The target is a clan AA aspartic protease from the TACK group: MGVRVRIRVVLKNGKSLGTVALVNTGFEAPVAQLLLPVKAAEQLGLWPNLPDEAVVEIYDTAGGPTRVYKIPSGAGVSILTEEGESRRVLSDIVISHIEVEALISDKLAEELVLTIEKPGEGLWRFRGEEKERRSEKPEYWM

The starting design is a 91-residue minibinder: NAVFSPADPGSFSVTLGEFKKFAKVLKEKALQAARRAFPSDPKPLRDVLEAFRLEREGKYPEAFALFQAVGNMPGAQEKMRAFVAELRRAL

Co-folded model of the target and the binder:
């Protein structure tokens, strides 16, 4: 169980995608990263036609080591709320075959200024704001 | 263990753009360089040749992943670096 937020992902070429992403406390990359399922990457035009700066990396997961395709500094990411769009944060894009929803790394969550207030109740807020917000329903890319 | 984290921060890496250049420019030279890099190692040599074959078929993510995987094979990393250095000089 975790907190889900609505995000906007904007590529350098201006293509964008709105989706719900899980704030995953176990996604411990050293920099801000957004994991996208292959189907979401397809909609952004990143799969199978990966950009030339892409690299292949091995990530440790609960199911063992897996290959991912990383696009360093691949997109700007912002949170969408009823009041509007948050500050856009530069993030790596990581494309995974094994996930069906977008995942926000710990570092990306920090840069998006997300605070998990009550994870069991799905409550979060922006740091420094008093307004608590509820988790979105998951969106799966199948 | 974390749900997602990089397994090896020092792993061998090339970009897709470099791989495409290697595959496009150097048929005979790339083959000869691969044979020089892996003279007694039939699996790394076979995998490199297969990666180039997949690239020619337009299967870029599969080709690219296979090429990178050779650099992660036990005992192949330094040979792969030497191979890539030779390919970079040939560009």
């Amino acid at each position: 169980m975790g907190v889900r937020v609505r995000i906007r992902v904007v590529l350098k070429n201006g293509k964008s995608l709105g989706t719900v992403a899980l704030v995953n406390t176990g996604f411990e990359a050293p920099v801000a990263q957004l994991l996208l399922p292959v189907k979401a990457a397809e909609q952004l035009g990143l799969w199978p036609n990966l950009p030339d700066e892409a690299v292949v990396e091995i990530y440790d997961t609960a199911g063992g080591p897996t290959r991912v395709y990383k696009i360093p500094s691949g997109a700007g990411v912002s949170i969408l709320t009823e009041e509007g769009e948050s500050r856009r944060v530069l993030s790596d894009i990581v494309i995974s075959h094994i996930e069906v929803e977008a995942l926000i790394s710990d570092k990306l969550a920090e840069e998006l200024v997300l605070t998990i207030e009550k994870p069991g109740e799905g409550l979060w807020r922006f740091r420094g704001e008093e307004k608590e917000r509820r988790s979105e329903k998951p969106e799966y890319w199948m | 263990n974390a749900v997602f984290s990089p397994a090896d921060p020092g792993s061998f890496s090339v970009t897709l753009g470099e791989f495409k250049k290697f595959a496009k420019v150097l048929k005979e030279k790339a083959l000869q360089a691969a044979r020089r890099a892996f003279p007694s190692d039939p699996k790394p040599l076979r995998d490199v040749l297969e990666a180039f074959r997949l690239e020619r078929e337009g299967k870029y993510p599969e080709a690219f992943a296979l090429f990178q995987a050779v650099g992660n094979m036990p005992g192949a990393q330094e040979k792969m670096r030497a191979f890539v250095a030779e390919l970079r000089r040939a560009l």

The binder's N-terminal loop pairs with the target backbone at Gly26, Glu28, Ile58 and Asp60, placing binder Phe4 in a hydrophobic pocket that includes target Phe27, Leu35 and Tyr59. The start of binder helix 1 meets target Leu50, Asp52 and Ala54, while helix 4 covers target Trp47, Pro48, Val56, Arg67 and Tyr69. All structures and binding effects here are a model's plausible estimates, not measurements.

## Mutant 1

Pro6→Phe, Leu16→Val and Phe64→His are together predicted to impair binding severely. The original residues touch target Pro30 and Tyr59, Leu50, and Ala54 through Val56, respectively. The mutant cannot be placed reliably, and no single mutation can be blamed.

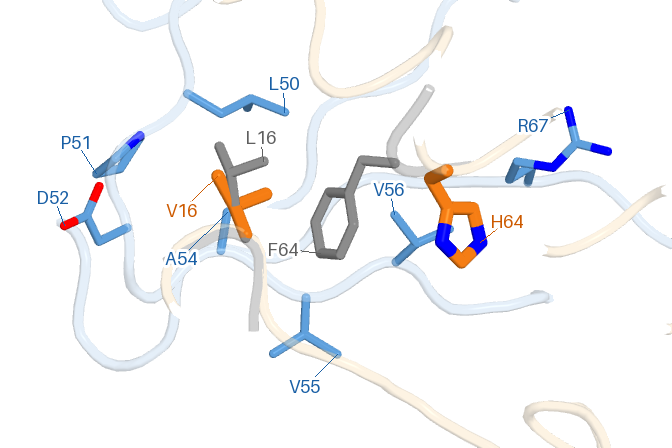
Leu16→Val and Phe64→His near target Leu50 and Val56, with old side chains gray, new ones orange and target residues blue. Only one of the repeated predictions is pictured each time, with dashes for its possible hydrogen bonds; some don't hold up in repeat predictions, and the text doesn't count them.

## Mutant 2

With Pro61→Tyr and Phe64→Asn, the design is expected to be a weaker binder. Binder Pro61 normally nestles against target Trp47, Pro48, Leu50 and Tyr69. The new pose is uncertain, but tyrosine may crowd this patch, and asparagine may be too polar for the nearby valines.

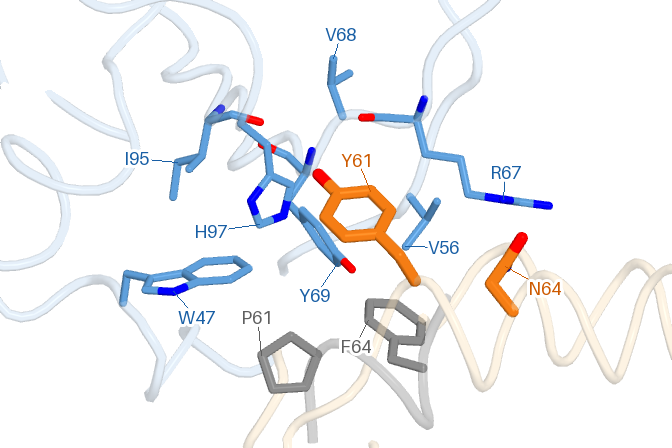
Pro61→Tyr and Phe64→Asn, overlaid on the earlier pose, near target Trp47, Val56 and Tyr69.

## Mutant 3

Thr15→Arg sharply reduces predicted binding. The threonine rests against target Glu53, so arginine might seem a natural salt-bridge partner, yet no dependable pose emerges. Perhaps the turn into helix 1 needs a compact residue.

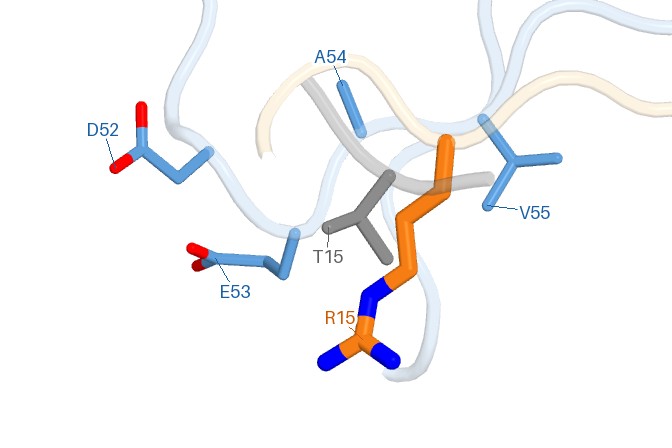
Thr15→Arg beside target Asp52 and Glu53.

## Mutant 4

Thr15→His with Phe64→Asp is far inferior by the score. The binder's placement is unresolved. Burying a carboxylate where phenylalanine covered target Val55 and Val56 would probably be costly, though the histidine may also contribute.

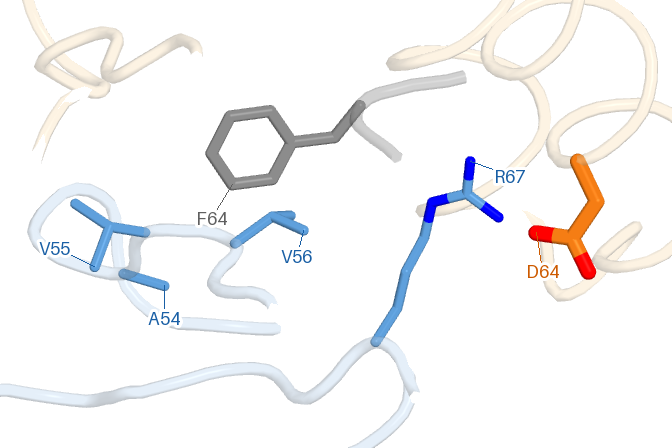
Phe64→Asp, overlaid on the earlier pose, near target Val55 and Val56.

## Mutant 5

Ala69→Lys leaves predicted binding essentially unchanged. Neither side chain makes lasting contact with the target, and the starting design remains the current lead.

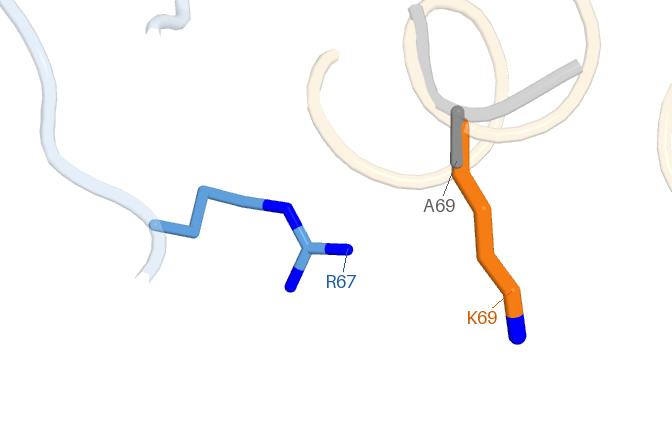
Ala69→Lys with target Arg67.

## Mutant 6

Leu16→Phe is predicted to improve binding greatly, and this mutant becomes the current lead. Phenylalanine keeps the contact with target Leu50 and the backbone hydrogen bonds to Asp52 and Ala54, while its packing moves from Asp52 to Ala54. The larger ring plausibly fills this nonpolar patch better. Binder Thr15 also gains a hydrogen bond to the target Asp52 backbone, and binder Phe64 reaches target Tyr69.

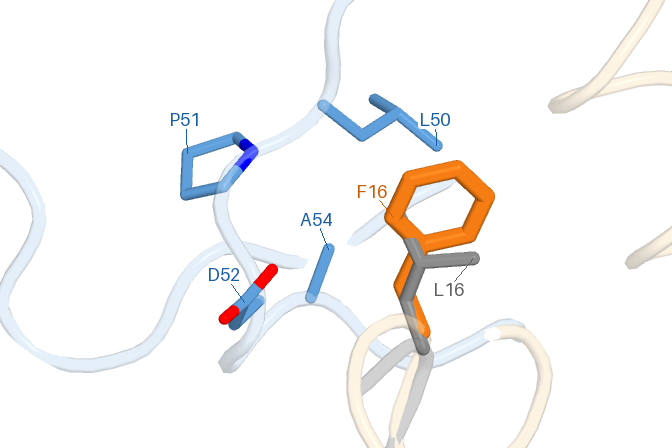
Leu16→Phe among target Leu50, Asp52 and Ala54.

## Mutant 7

Combining Phe4→Glu, Val14→Ile and Lys24→Arg reduces predicted binding. Binder residue 4 gives up the hydrophobic pocket and lies near target Glu28 and Asp60, where like charges probably repel. Binder Ser5 and Ala7 lose their backbone pairing. The other mutated positions have little or no target contact.

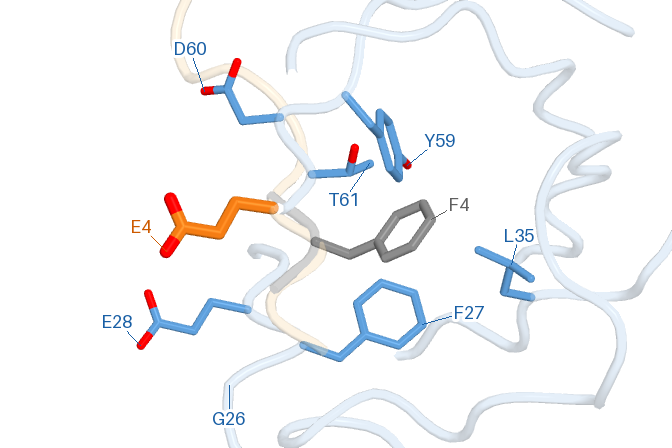
Phe4→Glu near target Phe27, Glu28 and Asp60.

## Mutant 8

Ala2→Leu with Phe4→Glu is superior by the score and becomes the current lead. The binder's loop slides by two residues, so Leu2 takes over the backbone bonds to target Gly26 and Glu28 and lies against Phe27 and Tyr59. Binder Glu4 now hydrogen-bonds to target Gln33 and Tyr59 and forms a salt bridge with Lys70, despite nearby Glu57. Leucine apparently supplies the anchor missing in mutant 7, letting glutamate sit among polar partners.

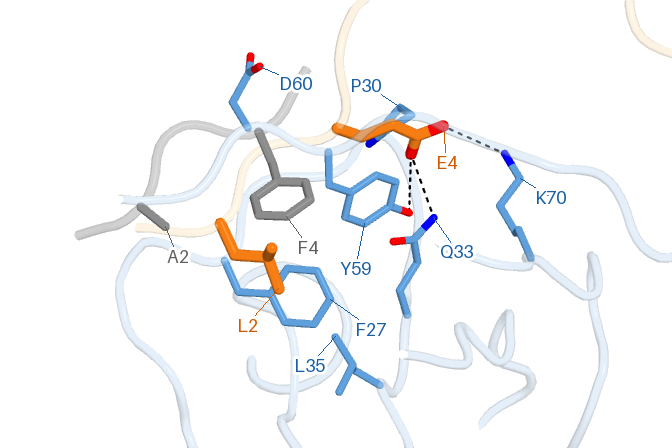
Ala2→Leu and Phe4→Glu near target Phe27, Gln33 and Lys70, with the old binder overlaid on the new pose.

## Mutant 9

Val14→Ala, Pro61→Ser and Ala65→Leu are expected to make a much weaker binder. Serine trades proline's packing against target Trp47, Pro48, Leu50 and Tyr69 for a hydrogen bond to the Pro48 backbone. Binder Leu65 keeps target Arg67 but loses Tyr69. Lost nonpolar contact along helix 4 is a likely cause.

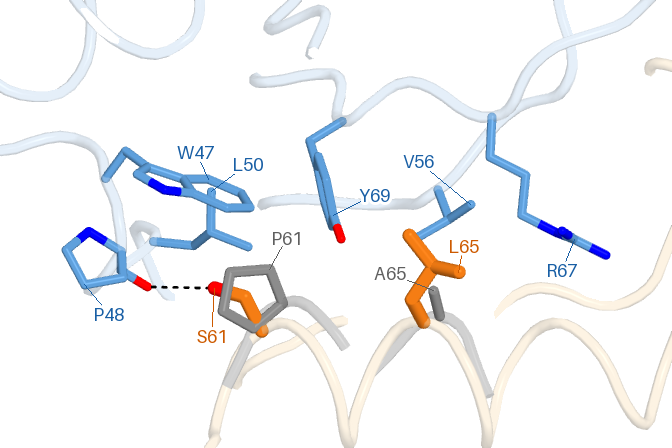
Pro61→Ser and Ala65→Leu near target Trp47, Arg67 and Tyr69.

## Mutant 10

Predicted binding holds steady with Val14→Ile and Gln68→Ser, and neither is kept. Binder residue 14 still only grazes target Ala54 and Val55, and serine touches target Val56 as glutamine does.

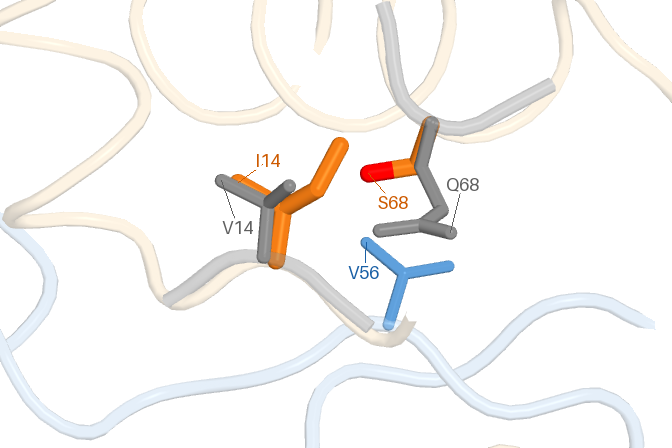
Val14→Ile and Gln68→Ser with target Val56.

## Mutant 11

Val14→Ile alone is about level by the score, so the current lead stands. The added methyl group sits at the fringe of the interface and finds no new partner.

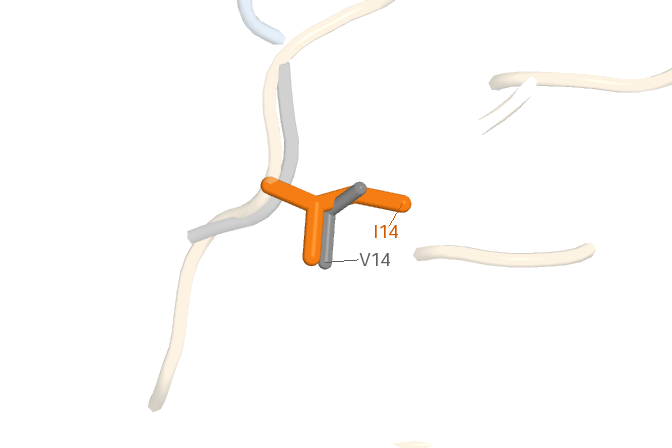
Val14→Ile, with no target residue close enough to show.

## Mutant 12

Ser13→Gln, Tyr60→His and Phe64→Asn are predicted to impair binding heavily. No trustworthy pose results. In the current lead, Ser13 skims target Val55, Tyr60 leans on target Asn49, and Phe64 spans a broad nonpolar surface. Polarity at binder position 64 is again a suspect, though not tested alone.

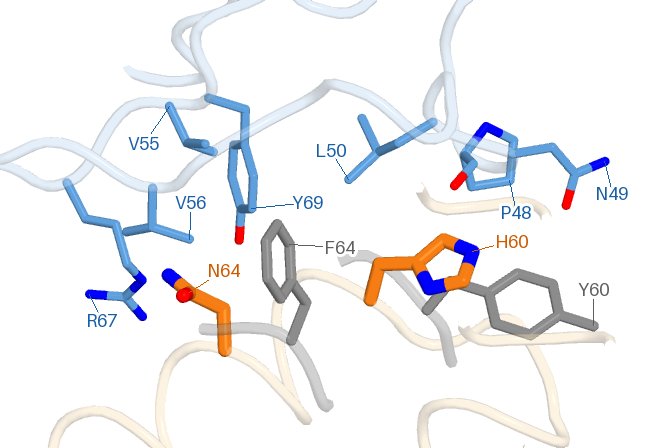
Tyr60→His and Phe64→Asn, overlaid on the earlier pose, near target Asn49 and Val56.

## Mutant 13

Glu4→Leu greatly reduces predicted binding. The polar links to target Gln33 and Lys70 vanish, and binder Leu4 displaces Leu2 from target Phe27 as the loop slips back to its original register. Glutamate may therefore help partly by not competing for the pocket.

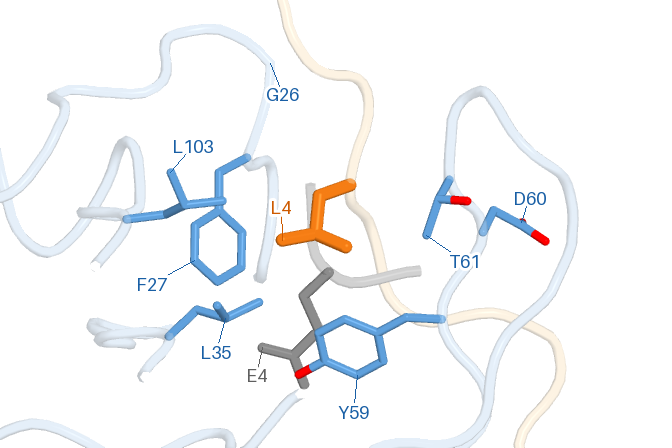
Glu4→Leu near target Phe27 and Tyr59, with the old binder overlaid on the new pose.

## Mutant 14

The pair Glu62→Gln and Ala65→Glu is far inferior by the score. Binder Glu65 gains a salt bridge to target Arg67, but both mutated positions lose touch with target Tyr69, and binder Pro61 leaves target Leu50. The charge pair seemingly cannot repay the lost packing.

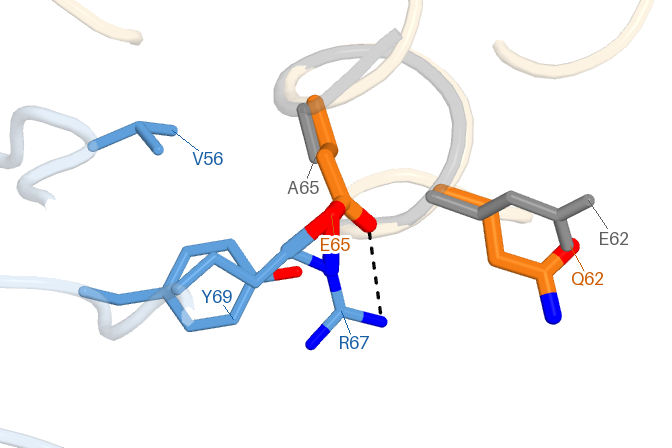
Glu62→Gln and Ala65→Glu near target Arg67 and Tyr69.

## Mutant 15

With Glu4→Phe, Ser13→Ile and Val14→Glu, a much weaker binder is expected. The model finds no convincing placement. Phenylalanine cannot keep the salt bridge to target Lys70 and might compete with binder Leu2, but the other mutations could matter too.

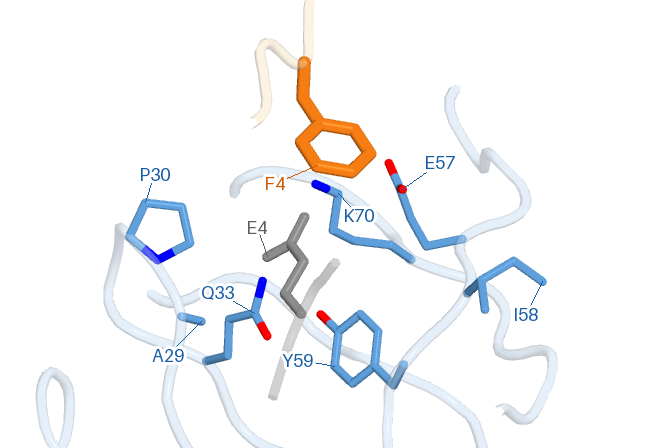
Glu4→Phe, overlaid on the earlier pose, near target Gln33, Tyr59 and Lys70.

## Mutant 16

Predicted binding is strongly reduced by Val3→Ile, Pro61→Glu and Gln68→Met. Binder Ile3 takes the pocket from Leu2, bringing Glu4 near the acidic target residues Glu28 and Asp60. Binder Glu61 adds a hydrogen bond to target Tyr69 but loses Pro48 and Leu50, while methionine still touches target Val56. Both the shifted register and the lost proline packing may hurt.

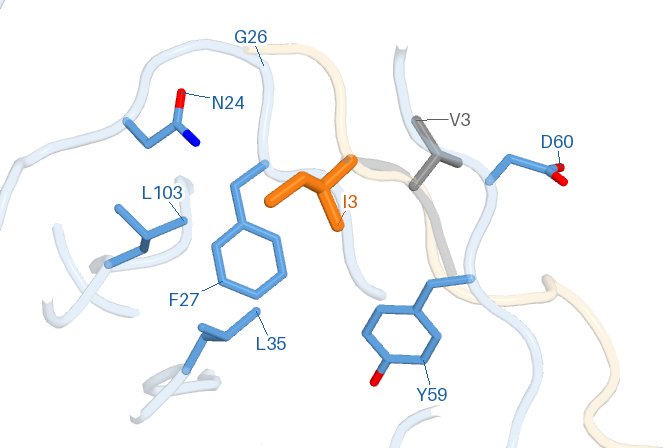
Val3→Ile near target Phe27, Tyr59 and Asp60.

## Mutant 17

Leu2→Ile is predicted to impair binding severely. Isoleucine keeps the same target partners, but binder Ser5 loses its hydrogen bonds to target Ile58. Branching close to the backbone may strain the loop, although the contacts hardly explain so large an effect.

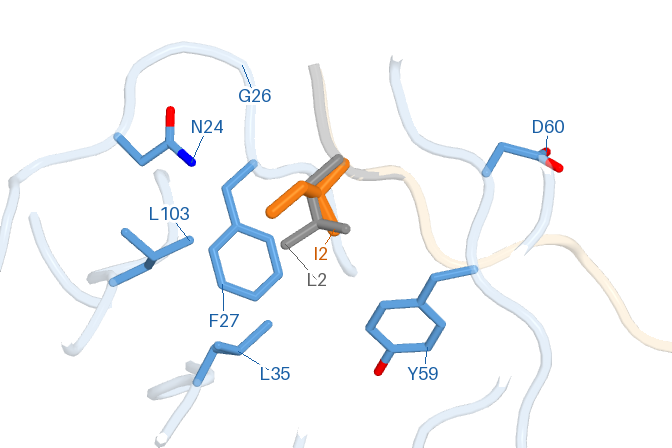
Leu2→Ile near target Gly26, Phe27 and Tyr59.

## Mutant 18

Tyr60→Ser plus Phe64→Ile is far inferior by the score. Serine no longer reaches target Asn49, and isoleucine only brushes target Val56. Binder Phe16 spreads onto the vacated surface, but Leu2 and Glu4 lose hydrogen bonds. The smaller pair probably seats helix 4 less well.

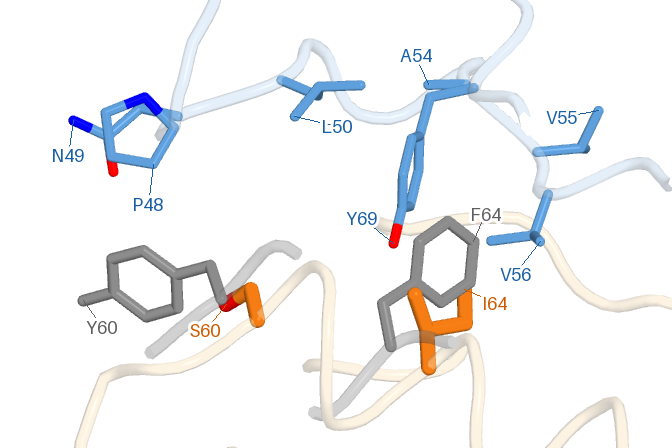
Tyr60→Ser and Phe64→Ile near target Asn49, Val56 and Tyr69.

## Mutant 19

Ser5→Val, Val14→Ile and Phe64→Leu are together predicted to improve binding, and all are kept. Binder Val5 exchanges serine's hydrogen bonds to target Ile58 and Asp60 for packing against Tyr59. Binder Leu64 retains only target Val56, while binder Thr15 gains contact with target Val55 and binder Gln68 hydrogen-bonds to the target Val56 backbone. Since Val14→Ile alone is neutral, the gain probably involves position 5, position 64 or both.

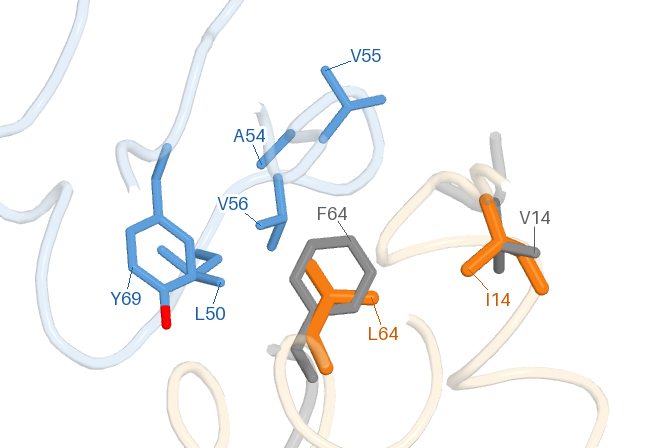
Phe64→Leu and Val14→Ile near target Ala54, Val55 and Val56.

## What the target wants

Mutant 19 is the best design overall and is expected to bind far more strongly than the start. It carries Ala2→Leu, Phe4→Glu, Ser5→Val, Val14→Ile, Leu16→Phe and Phe64→Leu: NLVEVPADPGSFSITFGEFKKFAKVLKEKALQAARRAFPSDPKPLRDVLEAFRLEREGKYPEALALFQAVGNMPGAQEKMRAFVAELRRAL

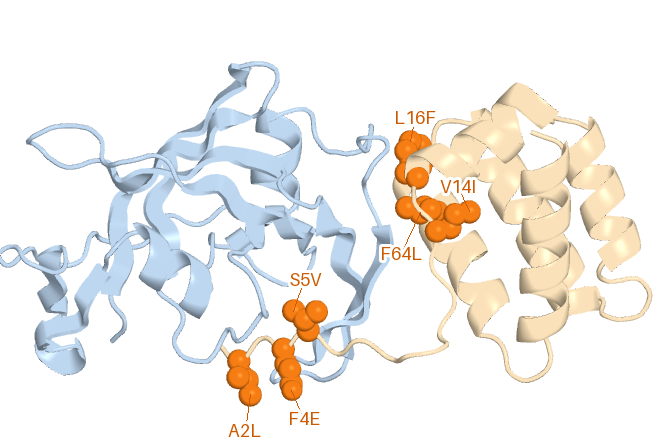
The final complex, with the target pale blue, the binder pale orange and the mutated side chains as orange spheres.

The predictions favor an interface carried by helices 1 and 4. Helix 1 does best with aromatic Phe16 against target Leu50, alongside backbone bonds to target Asp52 and Ala54 and a salt bridge from binder Lys20 to Asp52. On helix 4, the favored set is Tyr60 on target Asn49, Pro61 against target Trp47 and Tyr69, small Ala65 by target Arg67, and leucine or phenylalanine at position 64 over target Val56. These helix 4 preferences rest on combined mutations.

In the binder's N-terminal loop, the predictions favor Leu2 together with Glu4, and accommodate Val5 against target Tyr59. Leu2 and Glu4 are not among the final model's firm contacts, so their exact placement is less certain. Binder positions 14, 68 and 69 tolerate isoleucine, serine and lysine, respectively.

The predictions argue against arginine at binder position 15, isoleucine at 2, and rival hydrophobic anchors at 3 or 4 once Leu2 is present. They also disfavor every mutant with a polar replacement at 61, 64 or 65, even when it gains a hydrogen bond or salt bridge.